# Editing an antibody Fv against a Bacillaceae DUF1806 protein

The target, a DUF1806 domain-containing protein from Bacillaceae: MKPIIPNEIQEYLDQHANKDVYIHLETTTGAYNAHQNENSMTVVAFIRNAKFRYSLAKITGFGPFRVGLKMEEGWTYAEGLTDTTVDEQNRLILAGHHPDGKLAIALQISTVPFPS

The starting Fv: VH: QVQLPESGPRLVKPSETLSLTCSVSGESISRDFYEYTWIRQHPGKGLEWIGNIFDEGLIDYSPSLKTRLTISIDTSKNQFYLRLNSATAADTAVYYCARSDPAKVNGKRIYLYMAVWGQGTTVTVSS VL: DIVMTQSPLSLPVTPGEPASISCRSSQSLKTTLGNNLLDWYLQKPGQSPQLLIYLASNRASGVPDRFSGSGSGTYFTLKISRVEAEDVGVYYCMQSLQTPRTFGQGTKVEIK

Predicted structure:
Amino acid sequence: MKPIIPNEIQEYLDQHANKDVYIHLETTTGAYNAHQNENSMTVVAFIRNAKFRYSLAKITGFGPFRVGLKMEEGWTYAEGLTDTTVDEQNRLILAGHHPDGKLAIALQISTVPFPS
Amino acid sequence: QVQLPESGPRLVKPSETLSLTCSVSGESISRDFYEYTWIRQHPGKGLEWIGNIFDEGLIDYSPSLKTRLTISIDTSKNQFYLRLNSATAADTAVYYCARSDPAKVNGKRIYLYMAVWGQGTTVTVSS
Amino acid sequence: DIVMTQSPLSLPVTPGEPASISCRSSQSLKTTLGNNLLDWYLQKPGQSPQLLIYLASNRASGVPDRFSGSGSGTYFTLKISRVEAEDVGVYYCMQSLQTPRTFGQGTKVEIK
């Protein structure tokens, strides 16, 4: 993965506006409220292979970055993003990490369904 | 037809908050994919980008001002705002607001350029 | 920050003659799709800035065809084919590739 250059991400996002895309979004908030017990969940939310159609997208920030996708009703935001790659299937992968190097957030955008 | 009058106090005391309003007339703020920008120009100097707002969740700030800077939008009043806390004499400038319009490149919508500018308002930070 | 350097800083002109202004960036402004994120503005005396050229070479609406932009990567040029008296003012280039967006120092165009 490489550091995000926002206008490169913006160009990718604009190319896929008003088209069906498939989203993978994973967030990790740490031990939210398990009262410090050993069974604390580290991943708060998954979106896996959900079909989205956004009319508008925007990346903002100076590092870390936020990506917003405008849905027909409402917005999807992913924040804390620092690194990116485009895989061999031309899927956009955006990621951010906690200070300890563990994954904090991942947003993936694909024009075809993710393999399962 | 679209006009962007800036308004706010012309004199601000050091350590106080510099607050400006840009009113959008002729069109609605939320009609299209527009971006709204604050630019300033220090006396006898060139242009400095301050920040821009695309949506209340999608704001860019100048890194040098970020800790003191808030940009916000009120679509019901058709206005967007600049707040710069802890003002100093270095913040003395003419402040402009601008609207960036989208341009399609290669049949796609990817570039926002500052097509419409307000007339500017002079703010002096002095005791 | 991307540093934008204009040359010349002062440009005396004779009406009817061509004029040229250059702008250099400290790094390439060209994106993966081949777009150069460089705009040109004119600030006439006592006025707010107005857009002349966007994406290095696209003339903004209402801008006369005597204005043209060219260049790619780190070097860009604004040309006026035949200068008119109304073209006096300060010309700025600006990059929007990365935050903060940055302007050149300006080129003051004035009648000899």
């Amino acid at each position: 993965m490489k550091p995000i250059i926002p206008n490169e991400i913006q160009e990718y996002l604009d190319q896929h506006a008003n088209k069906d895309v498939y989203i993978h979004l994973e967030t990790t908030t740490g031990a939210y409220n398990a009262h410090q017990n050993e069974n604390s969940m580290t991943v708060v939310a998954f979106i896996r292979n959900a079909k989205f159609r956004y009319s508008l997208a925007k990346i903002t920030g100076f590092g870390p970055f936020r990506v917003g996708l405008k849905m027909e009703e409402g917005w999807t935001y992913a924040e804390g993003l620092t690194d990116t790659t485009v895989d061999e299937q031309n899927r956009l992968i955006l990621a951010g990490h906690h200070p300890d190097g563990k994954l904090a957030i991942a947003l993936q955008i694909s024009t075809v369904p993710f393999p399962s | 037809q679209v006009q962007l009058p800036e308004s706010g106090p012309r004199l601000v005391k050091p350590s106080e908050t510099l607050s400006l309003t840009c009113s959008v007339s002729g069109e609605s703020i939320s009609r299209d994919f527009y971006e709204y920008t604050w630019i300033r120009q220090h006396p006898g100097k060139g242009l400095e980008w301050i920040g821009n707002i695309f949506d209340e969740g999608l704001i860019d700030y100048s890194p040098s001002l970020k800790t003191r800077l808030t940009i916000s939008i009120d679509t019901s009043k058709n206005q967007f705002y600049l707040r710069l806390n802890s003002a100093t004499a270095a913040d003395t400038a003419v402040y402009y607001c601008a609207r960036s319009d989208p341009a399609k490149v290669n049949g796609k919508r990817i570039y926002l350029y500052m097509a419409v500018w307000g007339q500017g308002t002079t703010v002096t930070v002095s005791s | 920050d991307i540093v934008m350097t204009q040359s010349p800083l002062s440009l005396p002109v004779t009406p009817g003659e061509p004029a040229s202004i250059s702008c250099r960036s400290s790094q390439s402004l060209k994106t993966t799709l081949g777009n150069n994120l460089l705009d040109w503005y004119l600030q006439k005396p006592g006025q707010s800035p107005q857009l002349l050229i966007y994406l290095a070479s696209n003339r903004a609406s209402g801008v006369p065809d005597r204005f043209s932009g060219s260049g790619s990567g780190t070097y860009f040029t604004l040309k006026i084919s035949r200068v008119e008296a109304e073209d006096v003012g300060v010309y700025y280039c600006m990059q929007s590739l990365q935050t903060p967006r940055t302007f050149g120092q300006g080129t003051k165009v004035e009648i000899k």

The site has two parts. VH covers a sheet bearing the target's Leu56, Lys58, Thr60, Arg66, Gly68, Trp75 and Tyr77, while VL meets a helix bearing Asn7, Glu11 and Gln15. Binder residues are labelled VH or VL and numbered sequentially along each chain, and unlabelled residues belong to the target. All structures and outcomes here are computed predictions, untested by experiment.

## Around the helix and the sheet

The first mutant pairs VH K108T with VL S96Y. VH Lys108 only grazes Gln15, and VL Ser96 makes a backbone hydrogen bond to Asn7. Predicted binding is essentially unchanged, so the starting Fv remains the parent sequence. VH Thr108 stays peripheral and VL Tyr96 keeps the backbone bond, which probably explains the tolerance.

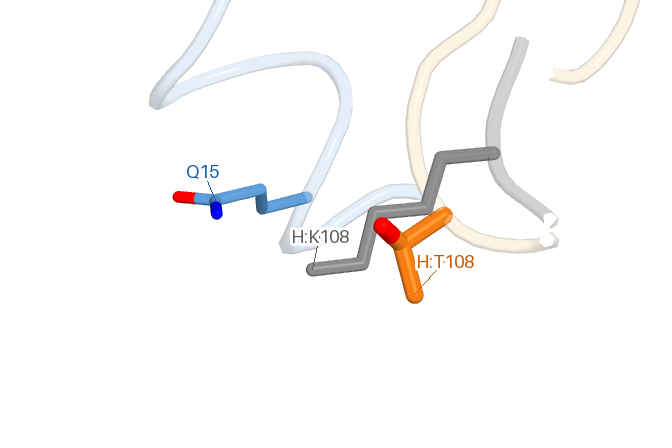
VH K108T beside Gln15, with the old side chain gray, the new one orange and the target blue. The close-ups each come from a single predicted structure, whose polar contacts are dashed; some don't hold up in repeat predictions, and the text doesn't count them.

Next come VH F33T, VH D55F and VL T31R. VH Phe33 rests on Ser55 and Leu56, VH Asp55 touches Trp75 and hydrogen-bonds to Tyr77, and VL Thr31 hydrogen-bonds to Glu11. The mutant scores below the parent sequence and is dropped. It cannot be placed reliably on the target, so lost packing or hydrogen bonding is only a guess at the cause.

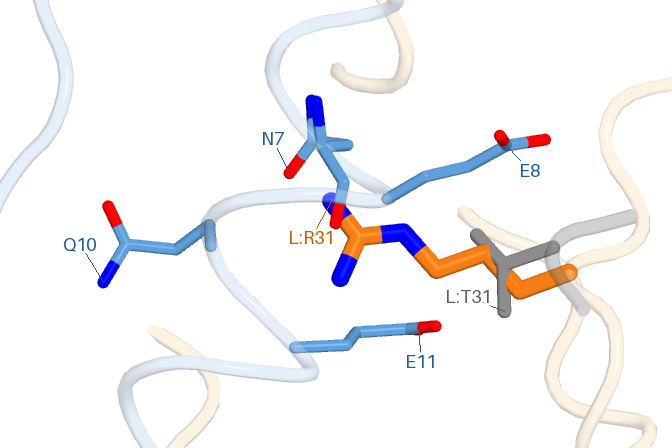
VL T31R, laid onto the parent's pose, near Asn7, Glu8, Gln10 and Glu11.

VH R31D alters a residue with no steady contact, and VH G57Y one whose backbone hydrogen-bonds to Arg66. Together they are predicted to improve binding greatly, and this mutant becomes the parent sequence. VH Tyr57 keeps the bond and lies against Arg66 and Tyr77, while VH Asp32 replaces VH Asp55 against Trp75. An aromatic ring suits the flat faces of arginine and tyrosine, making it the likelier contributor, though VH Asp31 could act indirectly despite lacking steady contacts.

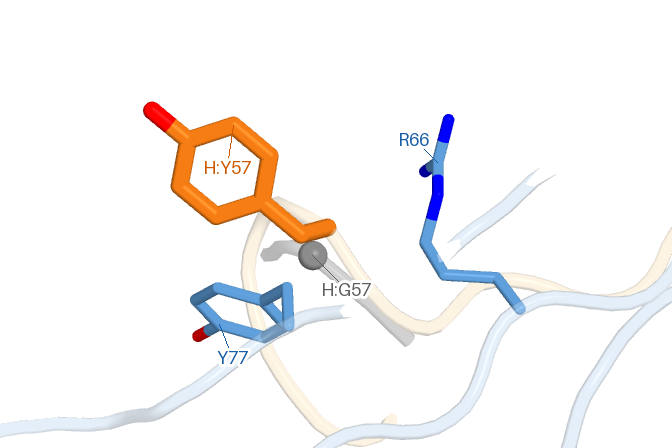
VH G57Y with Arg66 and Tyr77.

Another mutant carries VH L58V and VH K108N. VH Leu58 nestles among Lys58, Thr60, Arg66, Gly68, Trp75 and Tyr77, and VH Lys108 now sits near the like-charged Lys19. Predicted binding is sharply reduced, and neither edit is kept. VH Val58 misses Thr60, Arg66 and Gly68, VH Asn108 has no steady partner, and the salt bridge from VH Glu35 to Lys58 disappears. Valine is probably too short to fill the space above Gly68.

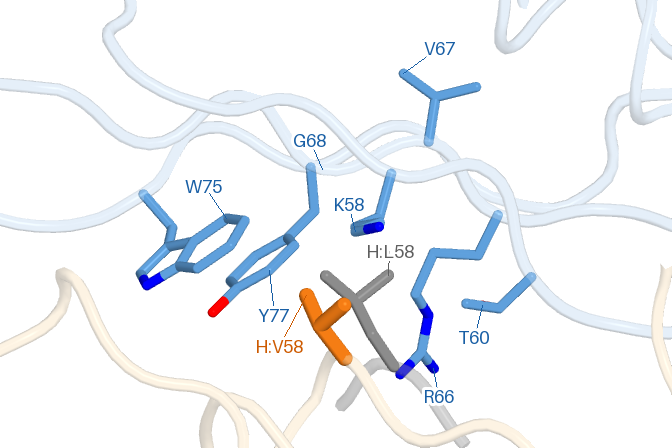
VH L58V among Lys58, Thr60, Arg66, Gly68, Trp75 and Tyr77.

VH F33L and VL T32R replace a ring touching Leu56 and a threonine hydrogen-bonded to Glu8. The mutant scores about level with the parent sequence, which stays. VH Leu33 still touches Leu56. VL Arg32 gains a salt bridge to Glu8 and a backbone bond to Glu11 but approaches Lys2, so attraction and repulsion may cancel.

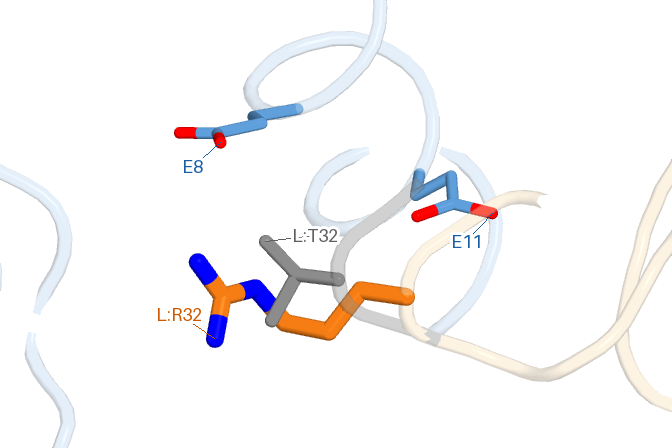
VL T32R beside Glu8 and Glu11.

## CDR-H2 at Arg66 and CDR-L1 at Glu11

VH Y57V and VL L33H change the ring on Arg66 and Tyr77 and the leucine lying against Glu11 and Gln15. This mutant is predicted to bind more weakly and is set aside. VH Val57 keeps the same partners, and VL His33 even adds hydrogen bonds to Glu11 and Gln15, so the contacts do not readily explain the loss.

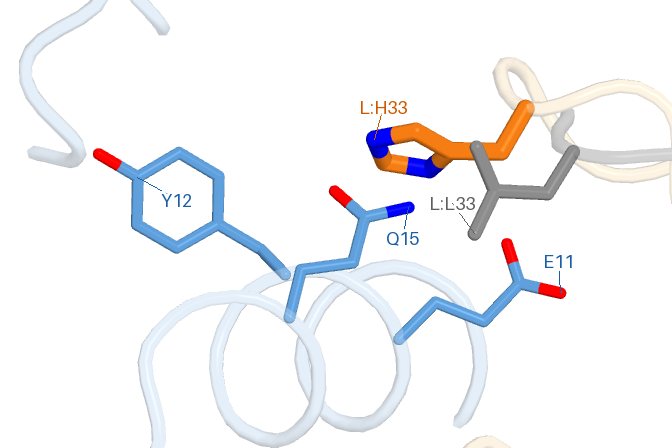
VL L33H with Glu11, Tyr12 and Gln15.

VH Y57A and VL L33A trim those same side chains, on the sheet and the helix respectively, to methyl groups. The pair is predicted to impair binding and is discarded. VH Ala57 keeps its backbone bond and touches Tyr77 but no longer packs against Arg66, while VL Ala33 hardly reaches Glu11. Less buried surface at either site is a plausible cause.

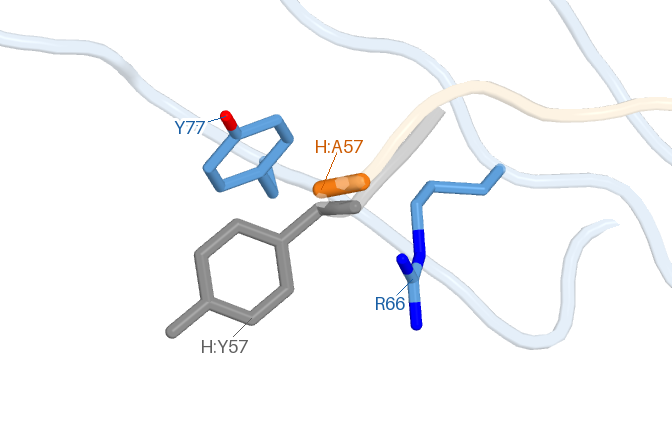
VH Y57A with Arg66 and Tyr77.

VH Y57P, at the Arg66 and Tyr77 contact, comes with VH D60N. VH Asp60 touches Thr60 and hydrogen-bonds to the backbone of Gly61. The mutant scores far below the parent sequence and is dropped. No reliable pose emerges, but proline may distort the loop, and neutral asparagine may be a poorer partner for the Gly61 backbone.

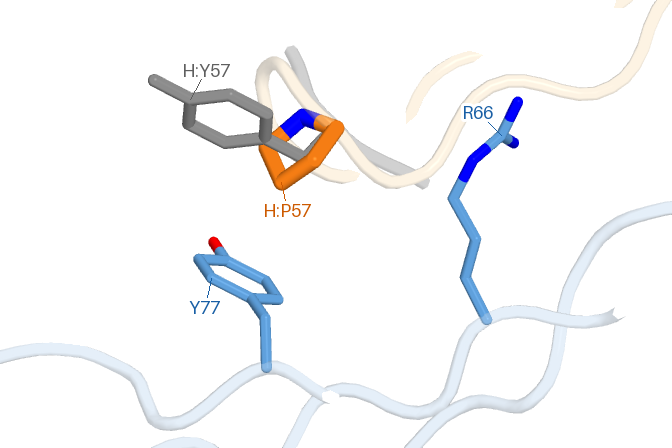
VH Y57P with Arg66 and Tyr77.

VH F33Y, VH Y57E and VH D60Q alter the contacts with Leu56, with Arg66 and Tyr77, and with Thr60 and Gly61. They are predicted to destabilize the complex severely, and none is retained. The pose is again uncertain, so blame cannot be assigned. Offering Arg66 an opposite charge is evidently not enough in this combination.

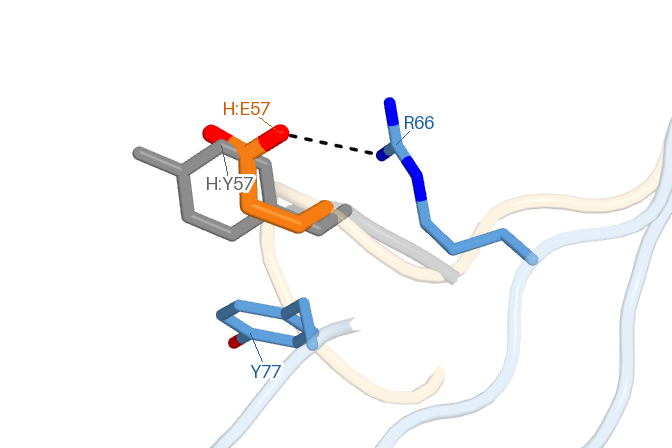
VH Y57E with Arg66 and Tyr77.

## Tyr77, Lys58 and the helix face

VH D55N removes a charge from a hydrogen-bond partner of Tyr77, while VL L37E adds one at a position that touched Asn7 in the starting Fv. Predicted binding is improved, and both edits enter the parent sequence. VH Asn55 keeps the Tyr77 bond, whereas VL Glu37 lies near the like-charged Glu11. Hydrogen bonds along the helix rearrange, with new backbone bonds from VH Ile110 to Asp14 and VL Leu33 to Glu11, and others lost. A neutral amide may be easier to bury beside Tyr77, though its effect is not isolated.

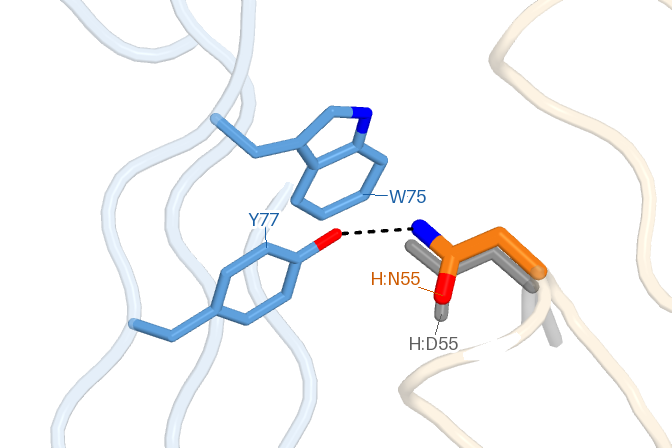
VH D55N beside Trp75 and Tyr77.

The next mutant combines VH F54L, VL N35H and the reversion VL E37L. VH Phe54 leans on Leu56, VL Asn35 brushes Glu11, and VL Glu37 sits close to that same acid. It is predicted to bind more tightly and becomes the parent sequence. VH Leu54 reaches both Leu56 and Lys58, and VH Glu35 now packs against Lys58. VL His35 remains marginal, and VL Leu37 has no steady contact. A closer fit around Lys58 and relief of repulsion may both contribute.

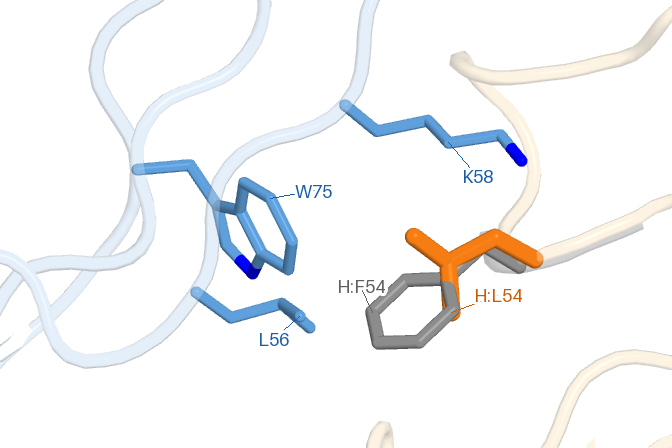
VH F54L with Leu56, Lys58 and Trp75.

## The Gly61 loop, CDR-H3 and CDR-L1

VH D60S changes the partner of Thr60 and Gly61, and VH L112F enlarges a residue that skims Lys58. Predicted binding is greatly reduced, so the parent sequence stands. VH Phe112 settles against Leu56 and Lys58, but VH Leu54 loses Leu56, and VH Ser60 loses the Gly61 bond. The missing bond, crowding by the new ring, or both could be responsible.

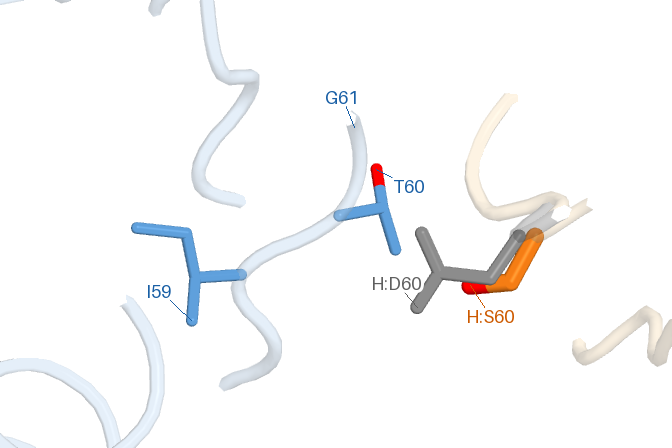
VH D60S beside Ile59, Thr60 and Gly61.

VH N55D restores the acid at the Tyr77 hydrogen bond, and VL L33N replaces a leucine that touches Glu11 and Gln15 and makes a backbone bond to Glu11. The mutant scores far below the parent sequence and is not kept. VL Asn33 retains only packing against Glu11. VH Asp55 bonds to both Trp75 and Tyr77, yet VH Asp32 loses a salt bridge to Lys70. The extra hydrogen bond apparently cannot offset these losses.

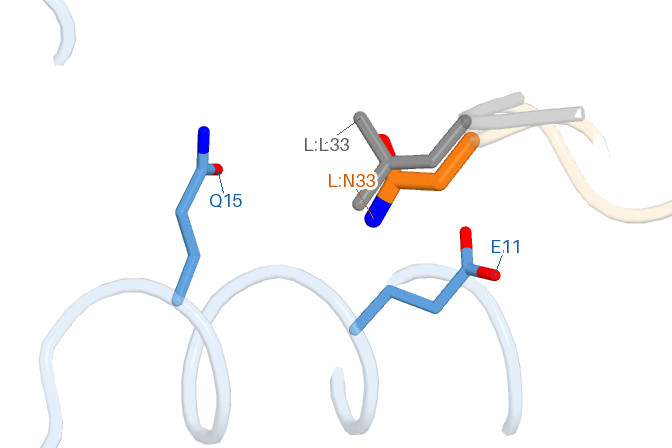
VL L33N with Glu11 and Gln15.

VH D60S is also tried with VH R109Y and VL H35N. In the parent sequence, VH Asp60 holds Thr60 and Gly61, VH Arg109 rests on Leu56, and VL His35 grazes Glu11. This mutant is predicted to bind much more weakly and is rejected. VH Ser60 keeps the Gly61 bond here but loses Thr60, VH Tyr109 meets Asp14, and VL Asn35 bonds to Glu11. Both serine mutants loosen the Thr60 contact and lose VH Glu35 packing against Lys58, suggesting that the Gly61 bond alone is insufficient.

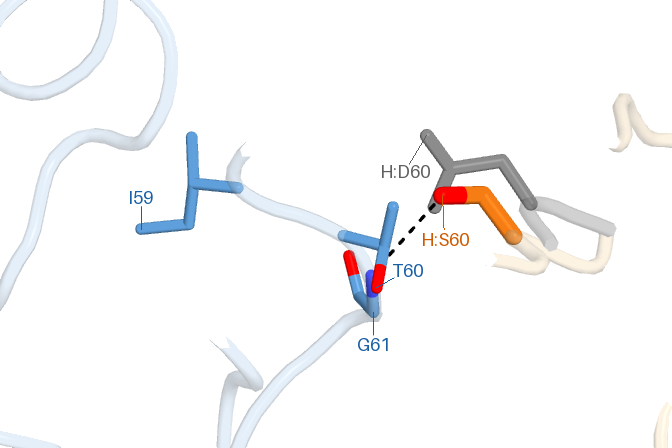
VH D60S in this mutant, with Ile59, Thr60 and Gly61.

## The whole interface

The best design carries VH R31D, F54L, D55N and G57Y with VL N35H, and is predicted to bind far more tightly than the starting Fv.

Its sequence: VH: QVQLPESGPRLVKPSETLSLTCSVSGESISDDFYEYTWIRQHPGKGLEWIGNILNEYLIDYSPSLKTRLTISIDTSKNQFYLRLNSATAADTAVYYCARSDPAKVNGKRIYLYMAVWGQGTTVTVSS VL: DIVMTQSPLSLPVTPGEPASISCRSSQSLKTTLGHNLLDWYLQKPGQSPQLLIYLASNRASGVPDRFSGSGSGTYFTLKISRVEAEDVGVYYCMQSLQTPRTFGQGTKVEIK

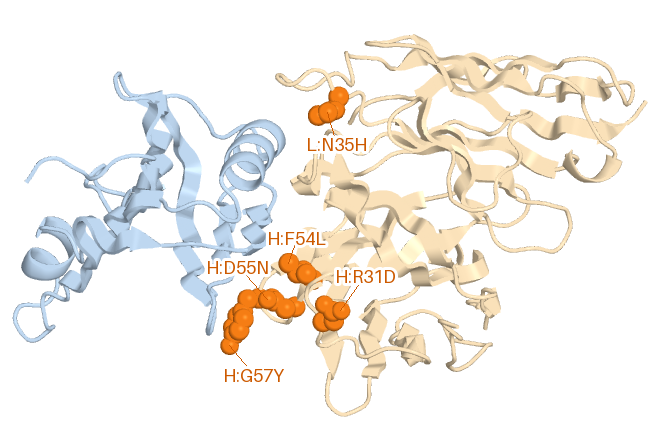
The final complex, with the target pale blue, the binder pale orange and side chains that differ from the start as orange spheres.

On the sheet, the predictions favor a close-fitting CDR-H2: leucine at VH 58 reaching Gly68, tyrosine at VH 57 beside Arg66 and Tyr77, and aspartate at VH 60 against Thr60 and Gly61. Leucine at VH 54 and neutral asparagine at VH 55 accompany better outcomes, while VH Asp32 and VH Glu35 pair with Lys70 and Lys58. On the helix, they favor leucine at VL 33 across Glu11 and Gln15, alongside the hydrogen bond from VL Thr31.

They disfavor shortening VH Leu58, replacing VH Tyr57 or VH Asp60, and making VL 33 small or polar. Because every mutant combines edits, each of these single-position preferences remains an inference.